A binder for this site has to cover greasy side chains while also satisfying the polar backbone groups exposed among them, since burying an unpaired donor or acceptor is costly. The target is a plasmid stabilization system protein from the Bacteria candidate phyla, possibly one domain of it, and the binder is a nanobody. All structures and outcomes here are predicted by models, with no experimental test.

Target sequence: MRESKSVEYSNQFTKQLKKASIKIKKAFLRRRQLFIQNPQHPLLKNHSLVGELAGLSSFNVTGDWRAVFKEEINKITFVALGTHSQLYR

Starting nanobody: QVQLQESGGGLVQAGGSLRLSCAASAALFRSSVMGWYRQAPGKERAAAAAALGGGMVFAADSVKGRFTISRDNAKNTVYLQMNSLKPEDTAVYYCAASDLDSRGRIYWGQGTQVTVSS

The two are predicted to dock like this:
Amino acid sequence: MRESKSVEYSNQFTKQLKKASIKIKKAFLRRRQLFIQNPQHPLLKNHSLVGELAGLSSFNVTGDWRAVFKEEINKITFVALGTHSQLYR
Amino acid sequence: QVQLQESGGGLVQAGGSLRLSCAASAALFRSSVMGWYRQAPGKERAAAAAALGGGMVFAADSVKGRFTISRDNAKNTVYLQMNSLKPEDTAVYYCAASDLDSRGRIYWGQGTQVTVSS
Repeated sequence: MRESKSVEYSNQFTKQLKKASIKIKKAFLRRRQLFIQNPQHPLLKNHSLVGELAGLSSFNVTGDWRAVFKEEINKITFVALGTHSQLYR
Repeated sequence: QVQLQESGGGLVQAGGSLRLSCAASAALFRSSVMGWYRQAPGKERAAAAAALGGGMVFAADSVKGRFTISRDNAKNTVYLQMNSLKPEDTAVYYCAASDLDSRGRIYWGQGTQVTVSS
């Protein structure tokens, strides 16, 4: 296992996770662990959102739920959680 | 065809405020993360702020606390409110959109000039 980056959560993400069902909370934790181990795992469909210059990316949690994060050299910050439609509204 | 159009740039004195607008096509607006980049003279284009889910999800350290991004879904428009402007904020400001279904594709506006004089 290579050295992990630190993981942080924005206030917006924390609020969104708090409102999510226990099923979604558990799914997020499983996918976060998968992301830490292999960020390019096919199930994640990890990709850049605003291009690499902003460092914003998303991965799939389950169904149409997505987690959005900012990736820096030594830190990952999760910034939004929701269904596809919630995240664009 | 133009998919993103910035407006609202201009000349402003240091300490002042300016609001930029980015009008998007309805399809792009509904399917994209929207953000603002800027390019100062002689520098590379850099991300300033981005919003998703009705909230700002990124702000560069140099603009944090001074710039706010908001959306008007009825007008398919994203705004960048810039307060406490400094000469260092002088740049061409670009609206950008990234569609979740487009793998890394970014749509760029043409840019709007912001000049902050001391």

Numbering runs sequentially along each chain, without an antibody scheme. At the start, the binder's CDR1 lies by target L49, V50 and Y88, its CDR2 meets V68 and L87, and its CDR3 reaches from H47 to H84. Each variant is built on the current lead, initially this nanobody, and compared with it. Changes always refer to the binder.

What follows from F to D at position 58, L to N at 100 and I to F at 106?

Prediction: The variant scores below the current lead and is dropped. In CDR2, F58 rested against target K70; in CDR3, L100 nestled among target L49, H84 and Y88, and I106 covered V50 and G51. The variant cannot be placed reliably. Losing nonpolar surface at 58 and 100 is a plausible cause, though no change is isolated.

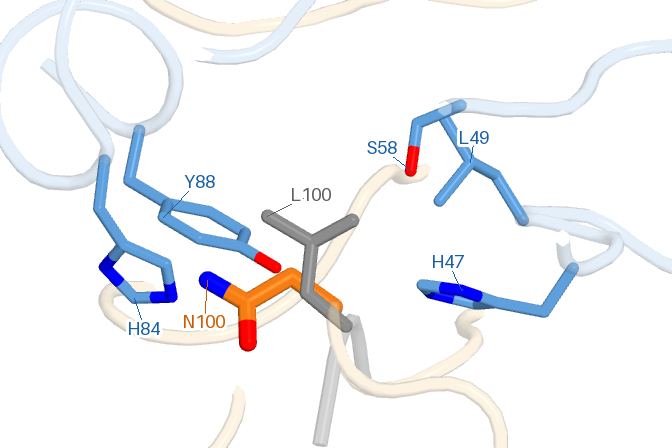
L to N at 100, laid onto the earlier pose near target H47, L49, H84 and Y88, with the old side chain gray, the new orange and the target blue. Throughout, dashed lines are the polar contacts of just the one model drawn; only those that persist from model to model count as bonds in the text.

How about L to Y at position 52, G to S at 55 and D to K at 101?

Prediction: These changes are expected to hurt and are discarded. CDR2's L52 lay against target V68 and L87, while G55 grazed target Q12 and CDR3's D101 grazed H84. No dependable pose emerges. Tyrosine may be too bulky at 52, but either other change could be responsible.

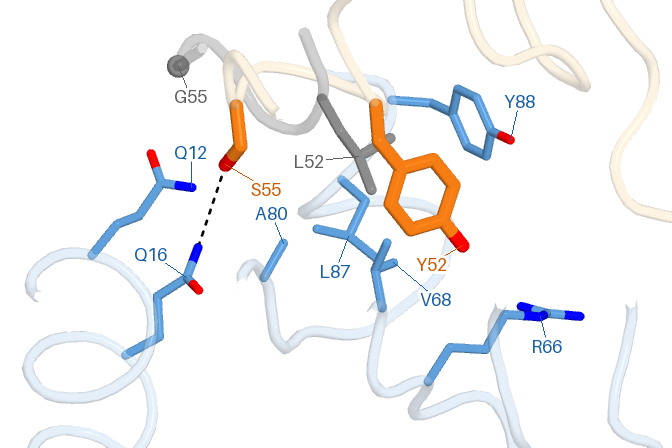
L to Y at 52 and G to S at 55, with target Q12, V68 and L87.

What happens in CDR1 with L to I at position 28 and S to R at 31?

Prediction: The variant scores about level, so the current lead stays. Position 28 has no lasting target contact either way. Position 31 keeps its hydrogen bond to target Y88, made through backbone that both residues share.

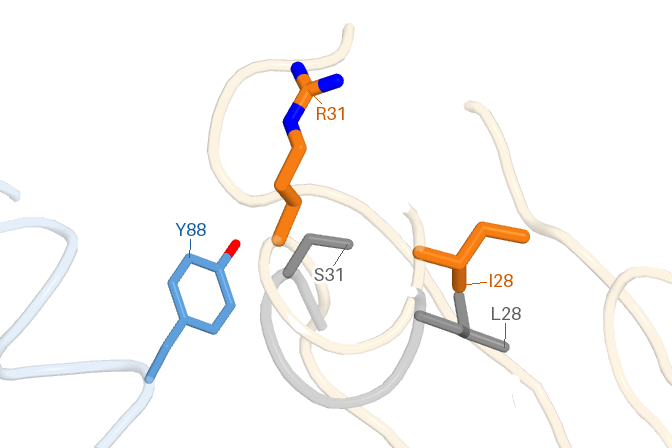
S to R at 31 and L to I at 28, with target Y88.

Where do S to I at position 32, G to L at 53 and D to K at 99 take the design?

Prediction: It falls below the current lead, and none is kept. S32 in CDR1 and D99 in CDR3 only brushed target Y88, but CDR2's G53 formed a backbone-to-backbone hydrogen bond with target L87. So close an approach may leave no room for leucine, although the variant's uncertain pose cannot confirm that.

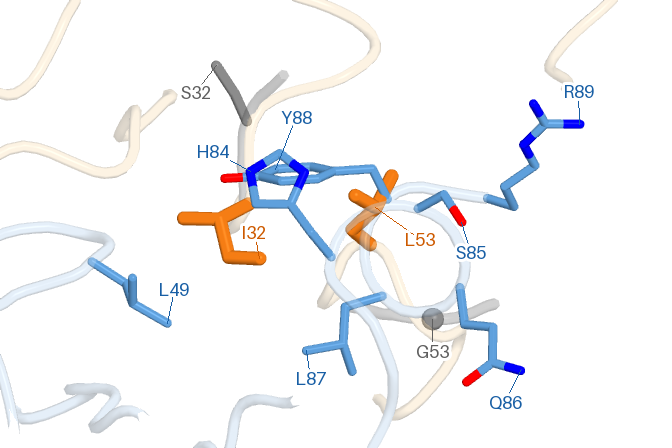
G to L at 53 and S to I at 32, laid onto the earlier pose near target L87 and Y88.

Does S to G at position 98 matter?

Prediction: Little difference is expected, and serine stays. This CDR3 residue sat against target L49 and V50, whereas glycine just skims V50. The small side chain seems to contribute little.

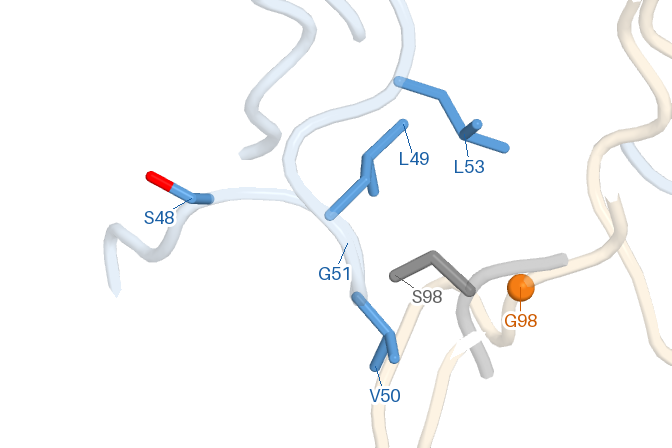
S to G at 98, with target L49 and V50.

What about G to I at position 53, F to K at 58 and D to P at 99?

Prediction: The combination is expected to hurt and is set aside. Its position on the target is unresolved. Isoleucine could crowd the backbone bond between binder G53 and target L87, lysine puts a positive charge where F58 met target K70, and proline constrains CDR3 near target Y88. Any of these might contribute.

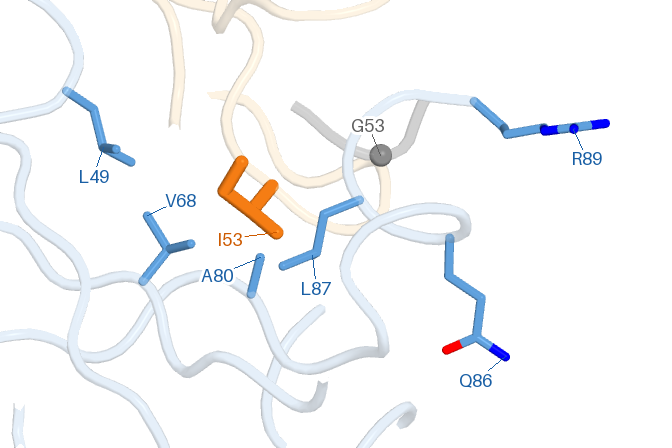
G to I at 53, laid onto the earlier pose near target Q86, L87 and R89.

What does L to I at position 52 do on its own?

Prediction: This variant scores far above the current lead and replaces it. Like leucine, I52 touches target V68 and L87 and bonds to Q12 through its backbone. The differences lie elsewhere: binder G55 gains a backbone hydrogen bond to Q12, framework R71 meets target R89, and binder V33 trades target V50 for Y88, while I106 loses target G51. Branching nearer the backbone may seat CDR2 better while keeping its nonpolar fit.

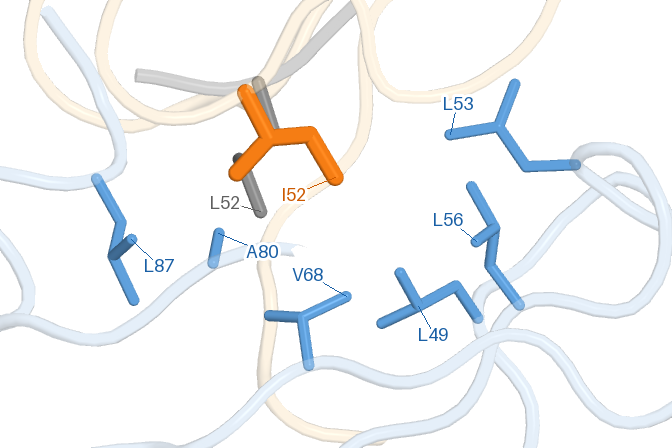
L to I at 52, with target L49, V68 and L87.

How does CDR1 respond to S to G at position 31 and S to V at 32?

Prediction: The pair is expected to hurt and is not retained. Both serines brushed target Y88. G31 still does, V32 now leans on target L87, and binder F29 and R30 reach Y88. However, binder V33 leaves Y88, and I52 and G55 lose their bonds to target Q12. The new CDR1 contacts appear to come at CDR2's expense.

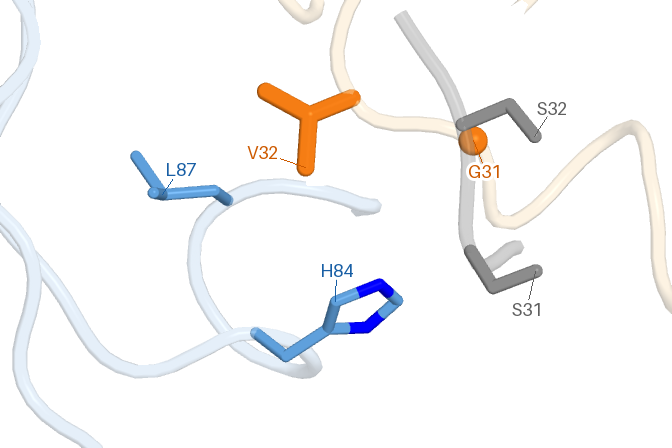
S to V at 32 and S to G at 31 near target H84 and L87, with the old binder laid onto the new pose.

And S to R at position 31 by itself?

Prediction: It scores far below the current lead, so serine remains. Arginine presses on target Y88, which serine only grazed, but binder V33 loses Y88, R71 loses target R89 and L100 loses target L87. A similar variant was neutral before I52 arrived, so the effect seems to depend on the surrounding residues.

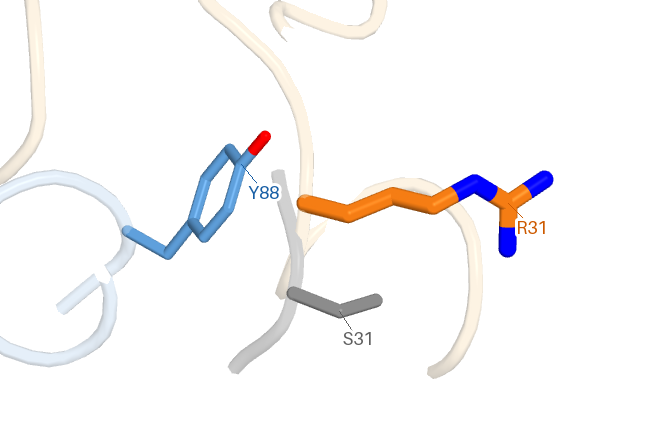
S to R at 31, with target Y88.

What comes of S to M at position 32, L to H at 100 and G to L at 104?

Prediction: The set is expected to hurt badly and is abandoned. S32 and CDR3's G104 had only glancing contact with target Y88 and V50, respectively, while L100 fitted among target L49, L87 and Y88. No trustworthy pose is found. Polar histidine may suit that greasy patch poorly, or the larger residues at 32 and 104 may crowd it.

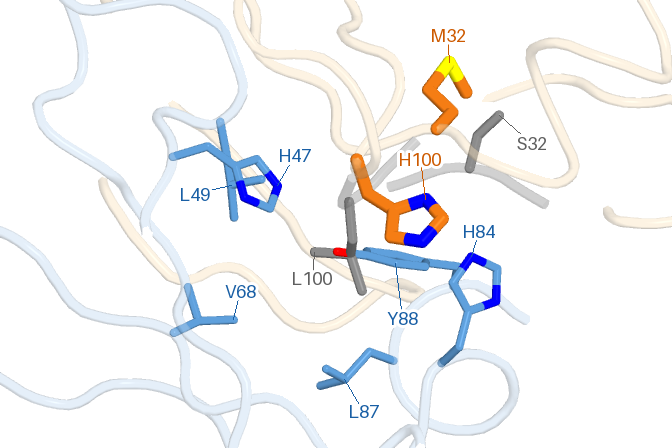
L to H at 100 and S to M at 32, with target L49, L87 and Y88.

What if the only change is S to I at position 32?

Prediction: The result is far below the current lead, which stands. Where serine skimmed target Y88, isoleucine contacts H84, L87 and Y88. Yet, as in the variant with valine here, binder V33 lets go of Y88, and I52 and G55 lose their bonds to target Q12. Added bulk probably shifts the binder, so a residue can gain contacts while the whole design suffers.

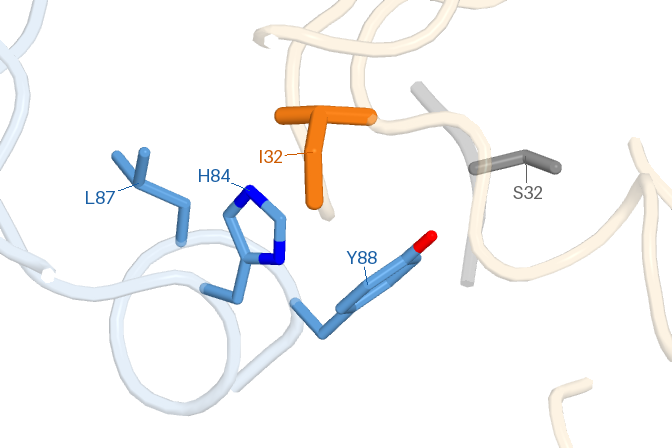
S to I at 32, with target H84, L87 and Y88.

How do S to R at position 31, D to E at 101 and I to R at 106 fare together?

Prediction: They are expected to hurt greatly, and none is adopted. In the current lead, S31 grazes target Y88, D101 forms a salt bridge with target R66 and a hydrogen bond with H84, and I106 touches target V50. The variant has no clear placement. R31 alone was very costly on this lead, so the other changes cannot be judged here.

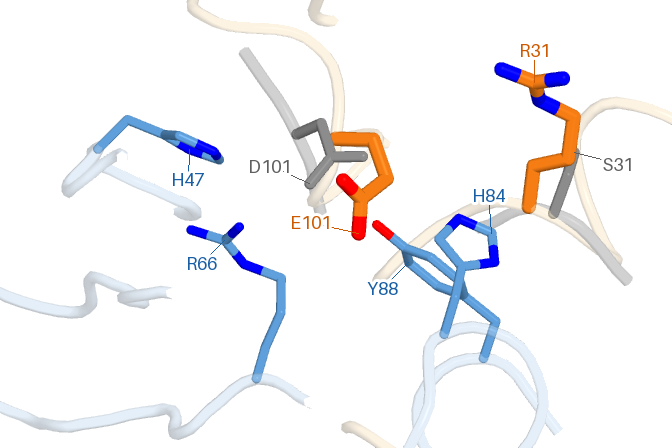
D to E at 101 and S to R at 31, with target R66, H84 and Y88.

What about S to R at position 31 with V to Y at 33?

Prediction: The variant scores above the current lead, and both changes carry forward. R31, like serine, only grazes target Y88. In CDR1, V33 contacted just Y88, whereas Y33 also spans target L49 and L53 and hydrogen-bonds to the backbone of target V50. Since R31 alone hurt, tyrosine is the likely source of the gain, offering a ring for the nonpolar surface and a hydroxyl for the backbone beside it.

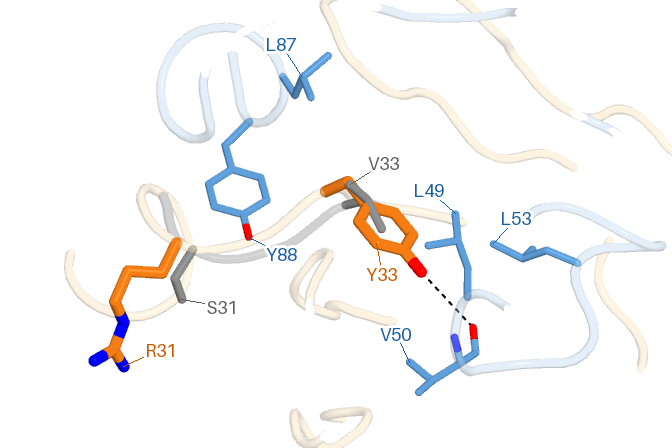
V to Y at 33 and S to R at 31, with target L49, V50, L53 and Y88.

How does CDR3 take D to E at position 101 and I to R at 106?

Prediction: A large drop is expected, and the current lead holds. D101 paired with target R66, and I106 covered target V50 and G51. Glutamate keeps the charge but lengthens its reach, and arginine brings charge to a nonpolar contact. Without a reliable pose, the contacts cannot say which matters.

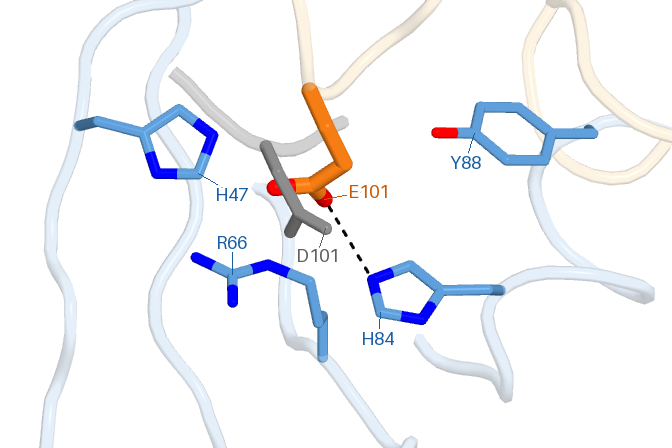
D to E at 101, with target R66 and H84.

With Y33 in place, what does S to G at position 98 do?

Prediction: The two designs score about the same, and serine is retained. Either residue makes only faint contact with target V50 and Y88, again suggesting that this side chain does little.

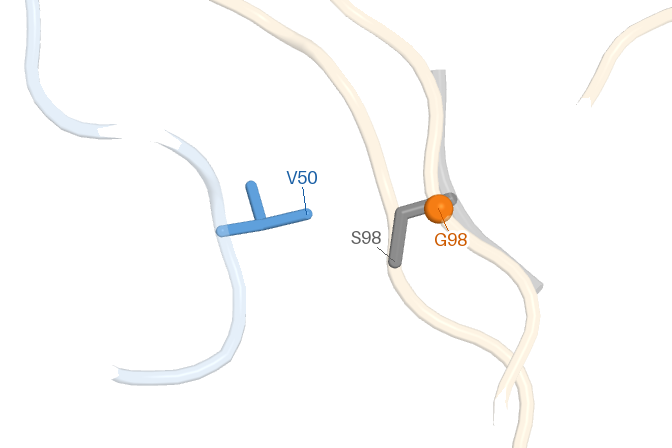
S to G at 98, with target V50.

What results from D to E at position 101, R to G at 103 and I to R at 106?

Prediction: This variant lands far below the current lead and is dropped. R103 in CDR3 had no persistent target contact, and removing its side chain does not rescue the other two changes. The pose is again uncertain, so the fate of the contacts with target R66, V50 and G51 is unknown.

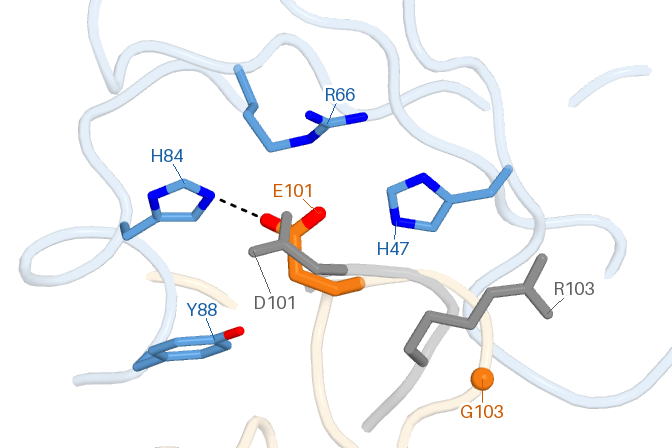
D to E at 101 and R to G at 103, with target R66 and H84.

What of D to S at position 99, D to E at 101 and S to R at 102?

Prediction: These CDR3 changes are expected to help, and the variant becomes the current lead. S99 stays peripheral, brushing target V50 as well as Y88. E101 gives up aspartate's salt bridge with target R66 but rests on H84 and hydrogen-bonds to it. R102 keeps serine's contacts with target H47 and adds a hydrogen bond to the backbone of N46. Arginine's reach may help, though the credit cannot be divided. Glutamate at 101 is evidently tolerated in this company.

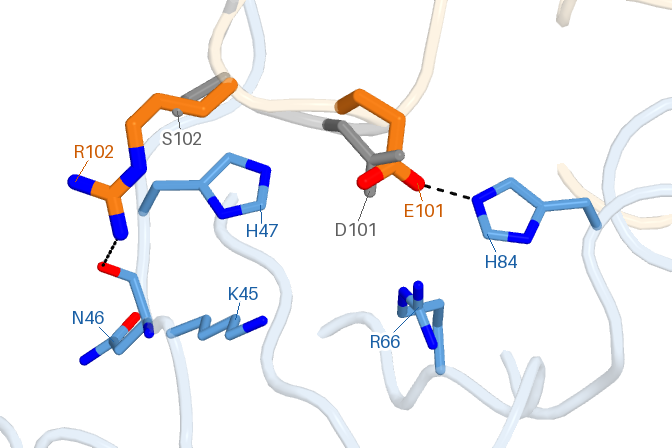
S to R at 102 and D to E at 101, with target N46, H47, R66 and H84.

What happens with A to V at position 50, S to G at 98 and I to R at 106?

Prediction: The variant scores above the current lead and takes its place with all three changes. In CDR2, binder A50 touched target L53, while valine only skims target L56. G98 stays marginal near target Y88. Where I106 lay on target V50 and G51, R106 hydrogen-bonds to their backbones and rests against G51 and E52. Binder Y33 loses its bond to target V50 and its contact with L53, and framework Y37 shifts from target G51 to E52.

Arginine suits exposed backbone carbonyls, and glycine at 98 was neutral alone, but neither the change at 50 nor that at 106 is isolated. Earlier variants with R106 scored far lower, so its value probably depends on its neighbours.

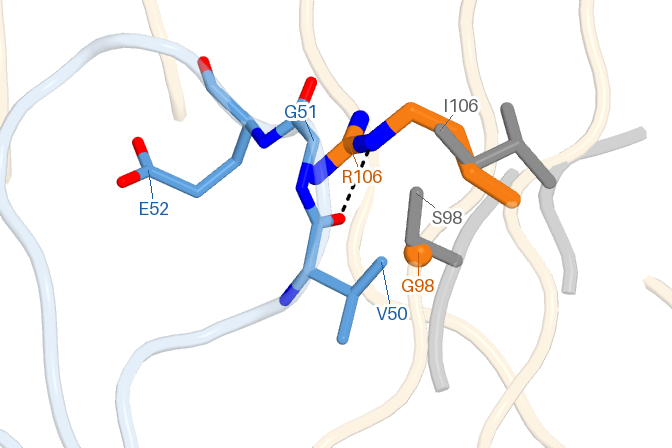
I to R at 106 and S to G at 98, with target V50, G51 and E52.

This last variant is the best overall, scoring far above the start with a confidently predicted interface. It carries R31, Y33, V50, I52, G98, S99, E101, R102 and R106.

Final nanobody: QVQLQESGGGLVQAGGSLRLSCAASAALFRRSYMGWYRQAPGKERAAAAVAIGGGMVFAADSVKGRFTISRDNAKNTVYLQMNSLKPEDTAVYYCAAGSLERRGRRYWGQGTQVTVSS

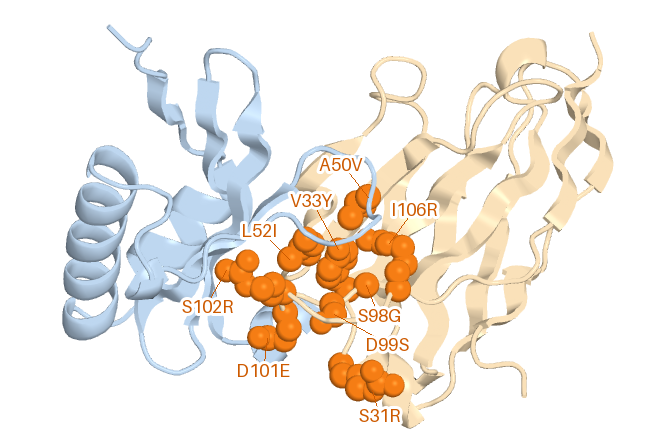
The final complex, with the target pale blue, the binder pale orange and side chains that differ from the start as orange spheres.

For this target, the predictions favor a closely fitted nonpolar centre: isoleucine at binder position 52 against target V68 and L87, tyrosine at 33 over L49 and Y88, and leucine at 100 among L49, H84, L87 and Y88. Around it they favor backbone hydrogen bonds, with binder glycines 53, 54 and 55 meeting target L87, R89 and Q12, and framework Y37 and R71 bonding to the backbones of target E52 and Y88.

In CDR3, they favor long polar side chains in combination. E101 engages target H84 and, in the final model, regains the salt bridge with R66, while R102 and R106 reach the backbone of the target loop from N46 to G51. Position 98 accepts serine or glycine.

The predictions disfavor a larger nonpolar residue at binder position 32, R31 alongside I52 without Y33, and E101 with R106 when the accompanying changes are absent. Bulk at 53 and polar replacements at 58 or 100 also look risky, though they appeared only alongside other changes. A new contact is worth little here if it disturbs CDR2's hold on the target.